Scientist: The target is bacterial 6-carboxy-5,6,7,8-tetrahydropterin synthase: MFEIYINHKFEAAHFLPGHKGKCANLHGHTWRVELTIRSESLNDGMVTDFIEVKEALNEVLPDHTLLNDIIPNPTAENLSVYFYKLLKERVSGLVKVIVWESANLGAAFFEG

The starting nanobody, numbered sequentially, is: QVQLQESGGGLVQPGGSLRLSCAASGFTLELYPMSWVRQAPGEGREWVSYITGQVGKIYYADSVKGRFTIARDNVKNTLYLLMDSLKSDDTAVYYCARPRHPASKGDDLDGMAVWGQGTQVTVSS

This is the structural model for those sequences.
Amino acid sequence: MFEIYINHKFEAAHFLPGHKGKCANLHGHTWRVELTIRSESLNDGMVTDFIEVKEALNEVLPDHTLLNDIIPNPTAENLSVYFYKLLKERVSGLVKVIVWESANLGAAFFEG
Amino acid sequence: QVQLQESGGGLVQPGGSLRLSCAASGFTLELYPMSWVRQAPGEGREWVSYITGQVGKIYYADSVKGRFTIARDNVKNTLYLLMDSLKSDDTAVYYCARPRHPASKGDDLDGMAVWGQGTQVTVSS
């Protein structure tokens, strides 16, 4: 079993409706999205071509956007589900998406 | 094989109503903005309406506001355009379209990556 990791950053703002703290106000992050891809076999020595995965990421990551225009409650958790659904249609062997809102704070979605 | 297929066009009298359908296959419709665009004979394409992805915010061109309603059914993976109070100026081929990027606005026709075949709407007395 092989497992590979690809991550990519994007800049976006959000606010969290109904939150009682500073997160209820518009604020921005450098977000990091990390993909985990698994395969039992290799093709030409690789699980998949990293360039193709990066291209898939570029086609879906909402750089320089307000995330509330894209999903209703843009928590790291909800973003992880959103990106998983989009990327599952494009990337074979995708098993997990992690969304980091900062260096230390992230959420992941994977199917059990 | 991402595809869009329109249906429901036809001949209708002024003041009449039609419902257009756009069946999507090969992608999850609610993850993308989805648009209706029309082309009258001898004219360029004109944006009509769009609905954003999961947020579901709805926009109309001024020429159709109050008369047309965009809707979608995420279970059936289908987009609709309900057209009321039809006028002769509404005669066109109607297309549904999806942009390349899920964060795109639905009124930028140059950004559309997937188009249906179109369905003819003719408003004539």

Colleague: Every structure and binding outcome here is a computational prediction, not a measurement.

Scientist: What does Arg100Glu do in the binder's CDR3?

Colleague: It gives a predicted loss. Arg100 only grazes target Glu59 and Arg90, while the new glutamate sits near Glu59, where like charges may repel.

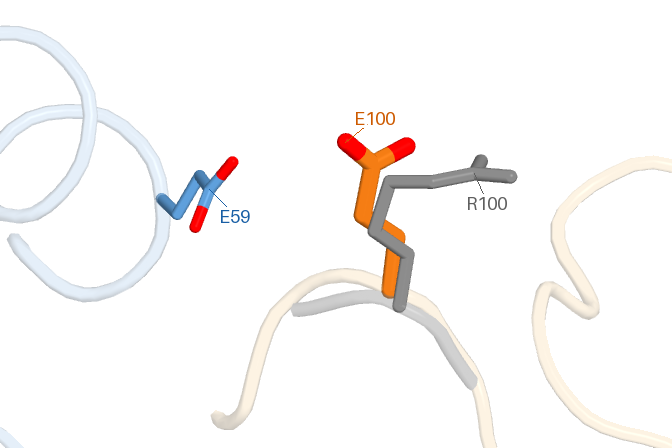
Arg100Glu beside target Glu59, with the old side chain gray, the new one orange and target residues blue. Throughout, dashed lines are the polar contacts of just the one model drawn; only those that persist from model to model count as bonds in the text.

Scientist: What about Phe27Trp/Leu31Val/Val55Ile, across CDR1 and CDR2?

Colleague: This mutant scores below the start. The replaced positions keep their partners, and binder Glu30 gains a salt bridge to target Lys85. However, binder Thr28 loses a hydrogen bond to target Glu89, and packing on target Tyr82 and Pro62 thins, which may outweigh that bridge.

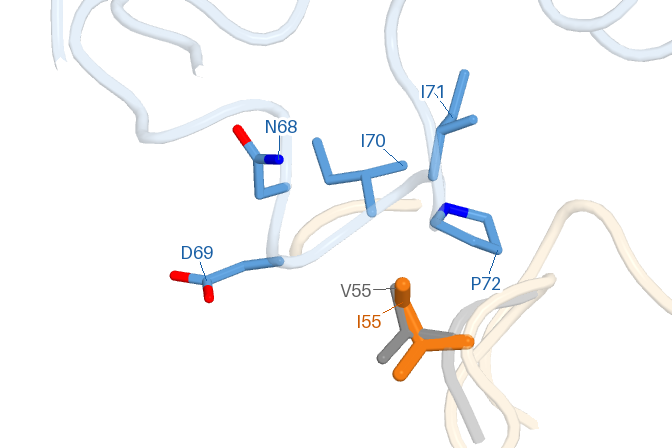
Val55Ile beside target Asn68 through Pro72.

Scientist: And His101Asn, in CDR3?

Colleague: It is predicted to bind better and becomes the running best. Asparagine keeps histidine's hydrogen bonds to the target backbone at Glu59 and Leu61, though it stops packing on Leu61. Binder Arg100 now rests against target Glu59, while binder Gln54 eases off target Tyr82. The smaller polar side chain may let the loop settle more comfortably.

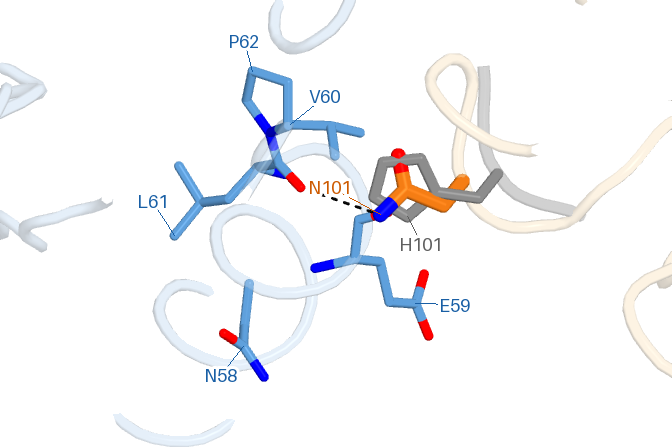
His101Asn beside target Asn58 through Pro62.

Scientist: With Asn101 in place, how does Phe27Gln fare?

Colleague: It is predicted to bind more weakly. Position 27 only brushes the target either way, so the cost probably arises nearby in CDR1: Thr28 and Tyr32 lose their hydrogen bonds to target Glu89 and Arg90, although Leu31's backbone gains one to target Tyr82.

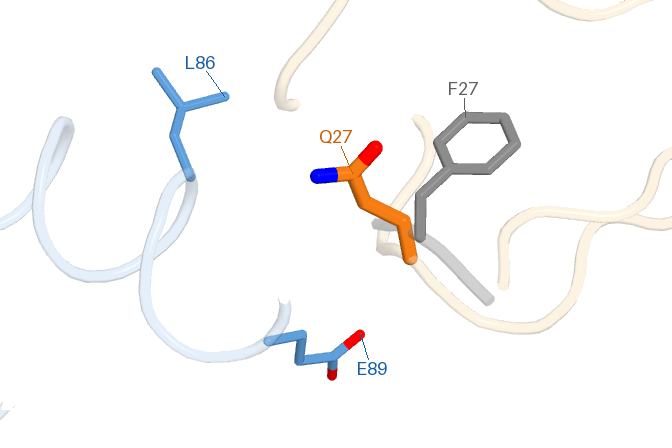
Phe27Gln near target Leu86 and Glu89.

Scientist: What happens with Tyr32Ala/Asn101Met/Pro102Ser?

Colleague: There is a large predicted loss. Alanine gives up Tyr32's contacts with target Leu86 and Arg90, and serine trades Pro102's packing on target Val60 and Leu86 for Asp63. Met101 finds hydrophobic partners, but the binder shifts and its Thr28 lets go of target Glu89. No single replacement can take the blame.

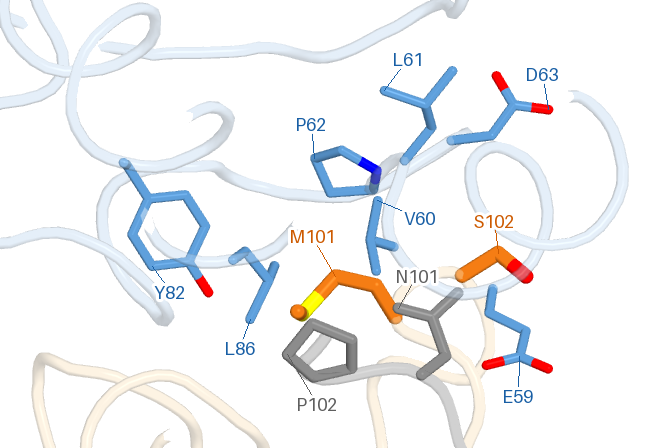
Asn101Met/Pro102Ser with target Glu59 through Asp63, Tyr82 and Leu86.

Scientist: And Phe27Tyr/Arg98Tyr?

Colleague: The pair scores below the running best. Tyr98 removes a positive charge near target Arg90, and Tyr27 lies against target Lys85 while its backbone bonds to Glu89. Yet binder Thr28 again loses its bonds to that glutamate, possibly a poor trade.

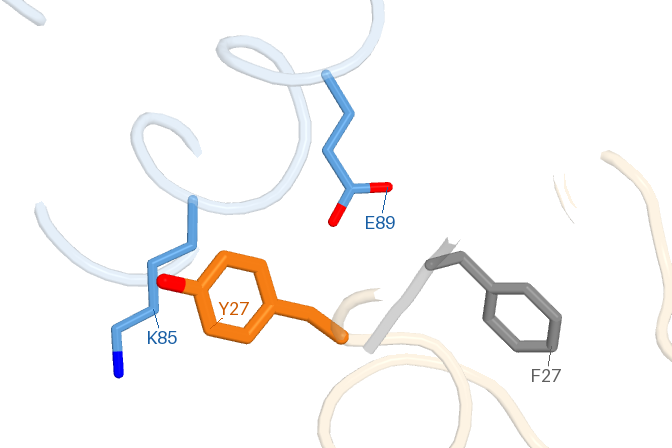
Phe27Tyr near target Lys85 and Glu89, with the old binder laid onto the new pose.

Scientist: What does Arg100Glu/Gly111Lys do?

Colleague: It is predicted to stabilize the complex, and both replacements carry forward. Glu100 keeps the packing on target Glu59 and the backbone hydrogen bond to target Arg90, and adds a salt bridge to Arg90 that may offset repulsion from Glu59. Lys111 makes no lasting contact. Since Arg100Glu alone scores below the start, its value seems to depend on Asn101, Lys111 or both.

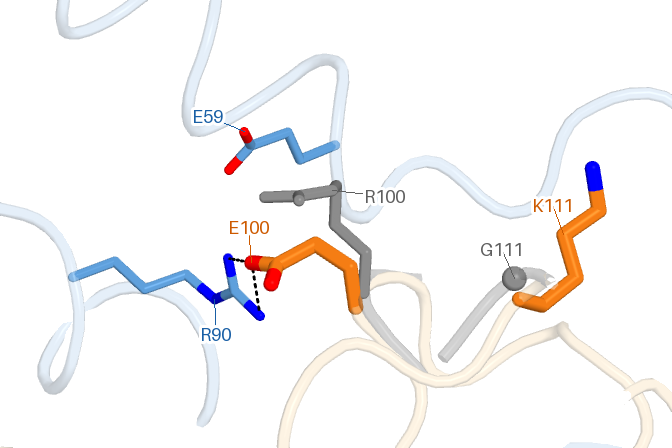
Arg100Glu/Gly111Lys with target Glu59 and Arg90.

Scientist: How about Ala103Leu, also in CDR3?

Colleague: It is predicted to bind far worse. Leucine meets target Pro62 and Ile70 just as alanine does, but binder Glu100 and Asn101 stop packing on target Glu59. The added bulk probably nudges the loop out of place.

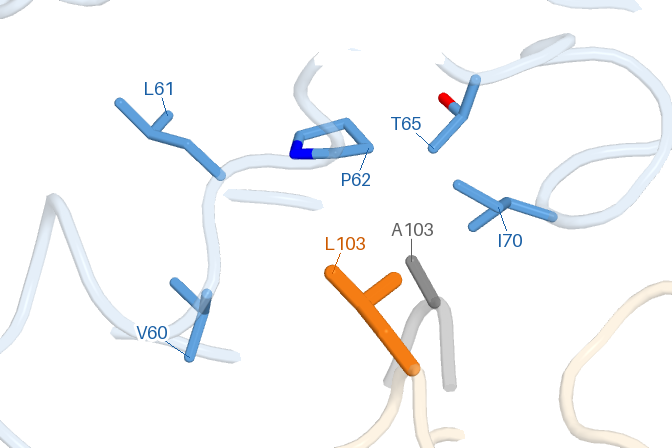
Ala103Leu among target Val60, Leu61, Pro62, Thr65 and Ile70.

Scientist: And Leu31Trp/Val55Tyr/Asn101Asp?

Colleague: That mutant scores far below the running best, and it cannot be placed reliably on the target. Large rings might crowd the sites that Leu31 and Val55 occupy, around target Leu86 and Ile70, and aspartate might repel target Glu59, but these are guesses.

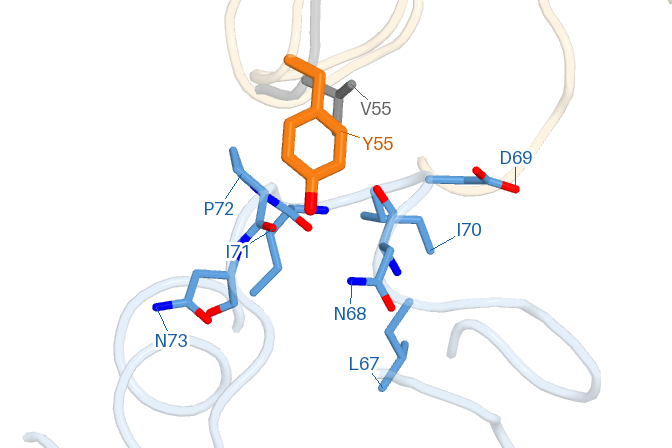
Val55Tyr near target Leu67 through Asn73, with the mutant laid onto the earlier design's pose.

Scientist: What comes of Phe27Asn/Tyr32Ile?

Colleague: A predicted loss. Isoleucine still covers target Leu86 but lacks tyrosine's hydroxyl and loses the hydrogen bond to target Arg90. Asn27's backbone bonds to target Glu89 in place of binder Thr28, and binder Ala103 leaves target Ile70. New contacts with target Tyr82 apparently do not compensate.

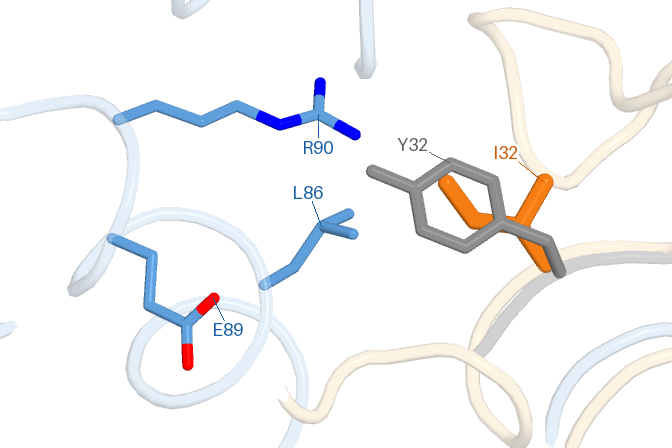
Tyr32Ile beside target Leu86, Glu89 and Arg90.

Scientist: How does Thr28Ser/Gln54Phe/Val55Arg compare?

Colleague: It is predicted to destabilize the complex greatly. The binder sits differently: Ser28 has no hold on target Glu89, Phe54 lies around target Val60 to Pro62, and Arg55 leaves valine's site along target Asp69 to Pro72 for a salt bridge with Asp63. Plausible new contacts need not make up for the original arrangement.

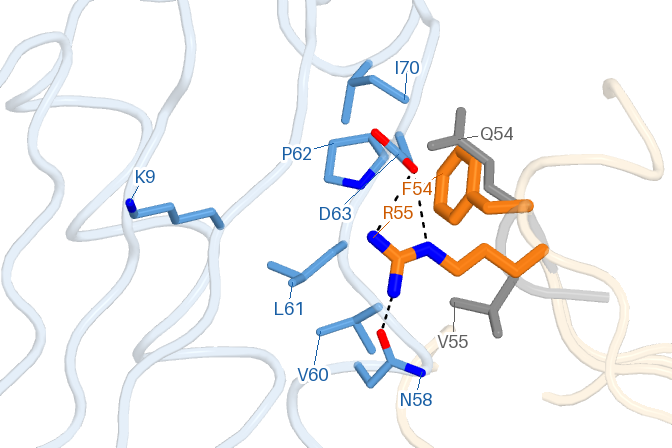
Gln54Phe/Val55Arg near target Asn58, Pro62, Asp63 and Ile70, with the old binder laid onto the new pose.

Scientist: And Gln54Leu/Asp108Asn/Asp110Ser?

Colleague: This mutant is predicted to bind more tightly and becomes the running best. Gln54 only skims the target, whereas leucine sits against target Tyr82, a natural partner for a nonpolar side chain. Binder positions 108 and 110 make no stable contact before or after, but removing their negative charges could also matter, so leucine cannot take sole credit.

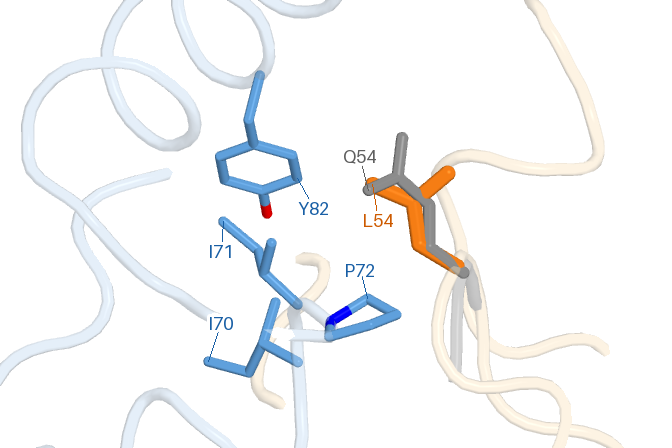
Gln54Leu beside target Ile70, Ile71, Pro72 and Tyr82.

Scientist: From there, what does Arg98Glu/Glu100Tyr do?

Colleague: It brings a large predicted loss. Glu98 removes the like charge near target Arg90 but finds no steady partner. Tyr100 keeps the packing and backbone bond of Glu100 while forfeiting the salt bridge to target Arg90, which may be part of the cost.

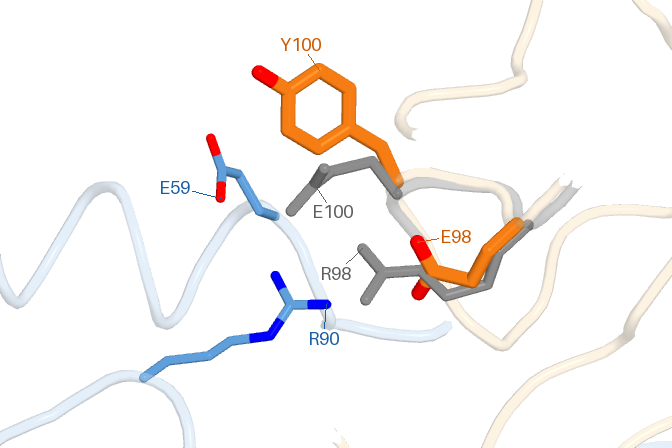
Arg98Glu/Glu100Tyr with target Glu59 and Arg90.

Scientist: What about Leu31Ile/Val55Lys/Pro102Val?

Colleague: It is predicted to bind far more weakly. The original residues all provide packing, on target Leu86, Ile70 and Val60 among others. The mutant's position is too uncertain to show which replacement matters.

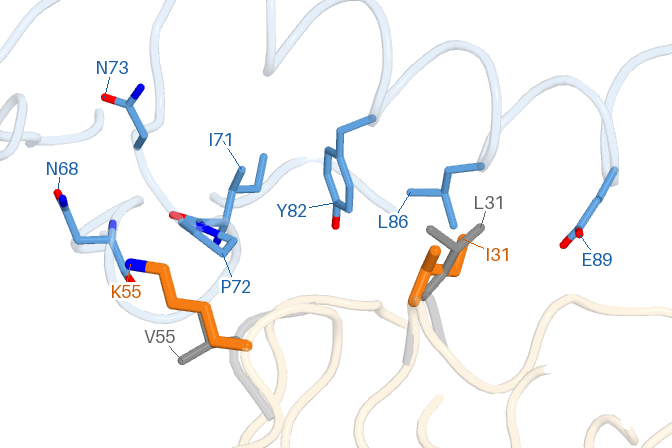
Leu31Ile/Val55Lys near target Ile71, Pro72, Tyr82 and Leu86, with the mutant laid onto the earlier design's pose.

Scientist: And Tyr32Lys/Leu54Tyr/Glu100Gln?

Colleague: It scores far below the running best, with no dependable binding geometry. Tyr32 and Glu100 both engage target Arg90, so making one positive and the other neutral could undermine that site. Tyrosine may also fit less well than Leu54 beside target Tyr82.

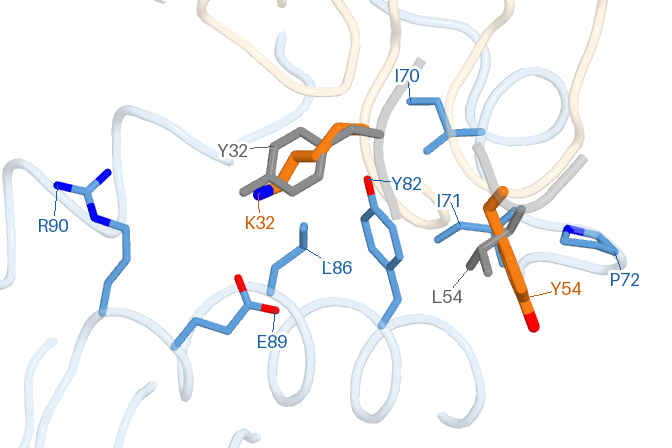
Tyr32Lys/Leu54Tyr near target Ile70, Tyr82, Leu86 and Arg90.

Scientist: How does Leu54Asn do alone?

Colleague: It is predicted to bind worse. Asparagine bonds to the target backbone at Ile70 and touches Ile71, but gives up leucine's packing on target Tyr82, while binder Val55 loses target Asp69. The nonpolar contact seems worth more than the new hydrogen bond.

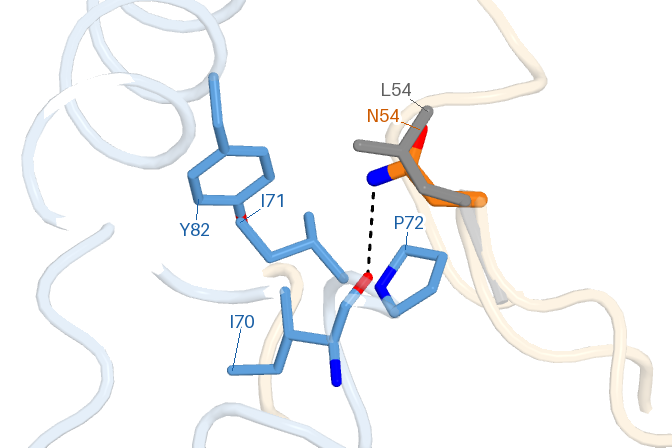
Leu54Asn beside target Ile70, Ile71, Pro72 and Tyr82.

Scientist: And Leu54Phe?

Colleague: The predicted loss is large. Phenylalanine meets target Tyr82 as leucine does, so the contacts do not explain it. Shape may matter here as well as hydrophobicity.

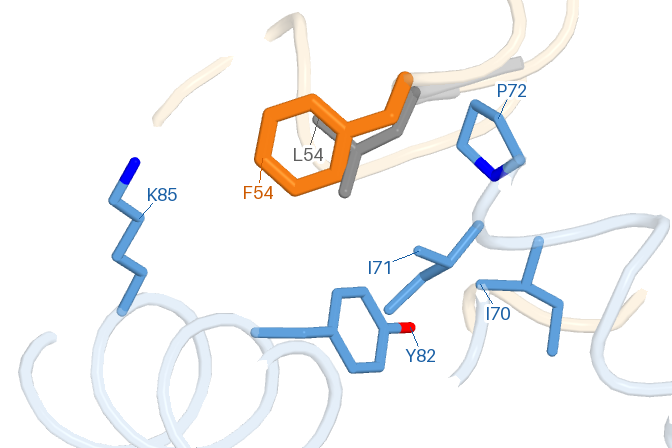
Leu54Phe beside target Ile70 through Pro72, Tyr82 and Lys85.

Scientist: What happens with Thr28Ser/Gly53Gln/Glu100Arg?

Colleague: It is predicted to bind much worse. Ser28 loses threonine's bonds to target Glu89, Arg100 cannot form the salt bridge with target Arg90, and binder Asn101 lets go of target Val60 and Leu61. Gln53 reaches target Ile70 and binder Lys57 pairs with target Asp69, but these CDR2 additions appear insufficient.

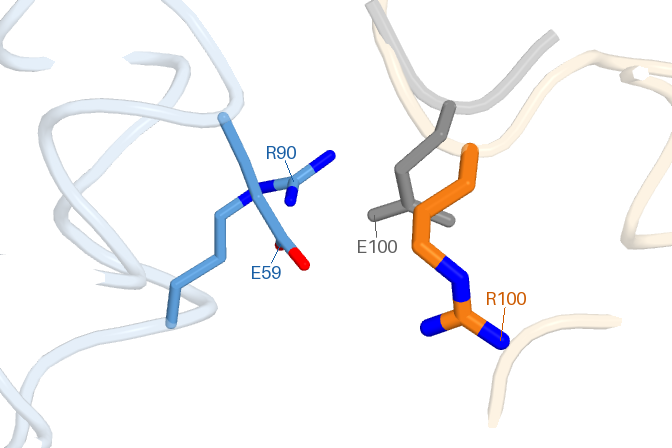
Glu100Arg beside target Glu59 and Arg90.

Scientist: Which design is best overall?

Colleague: The one carrying Gln54Leu/Arg100Glu/His101Asn/Asp108Asn/Asp110Ser/Gly111Lys. It is predicted to bind far better than the start, and its interface is modelled with confidence.

Its sequence is: QVQLQESGGGLVQPGGSLRLSCAASGFTLELYPMSWVRQAPGEGREWVSYITGLVGKIYYADSVKGRFTIARDNVKNTLYLLMDSLKSDDTAVYYCARPENPASKGDNLSKMAVWGQGTQVTVSS

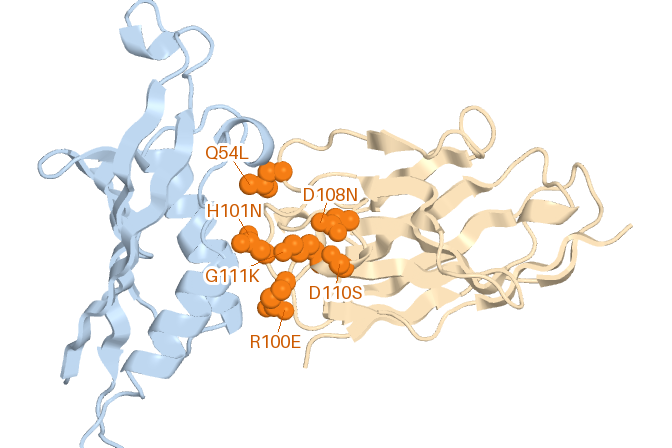
The whole final complex, with the target pale blue, the binder pale orange and side chains that differ from the start as orange spheres.

Scientist: So what does this target want from a binder?

Colleague: The predictions favor modestly sized nonpolar side chains surrounded by well-placed polar contacts. In CDR1, that means Thr28 bonding to target Glu89, Leu31 against target Lys85 and Leu86, and Tyr32 both covering target Leu86 and bonding to Arg90. In CDR2, they favor aliphatic residues: Leu54 on target Tyr82 and Val55 along target Asp69 to Pro72.

In CDR3, they favor a compact, neutral Asn101 bonding to the target backbone, Pro102 on target Val60 and Leu86, and a small Ala103 against target Pro62 and Ile70. Glu100 pairs with target Arg90, though it appears in a predicted gain only alongside binder Asn101 and Lys111.

They argue against bulk at binder position 103 and an aromatic or small polar residue at 54. Every mutant that replaces Phe27 disturbs Thr28's bonding, even though Phe27 itself hardly meets the target. Replacements at binder positions 28, 31, 32, 55, 98 and 102 score lower too, but only combinations are tried, so each is less certain. Above all, the predictions disfavor new contacts that cost the existing bonds to target Glu89 and Arg90.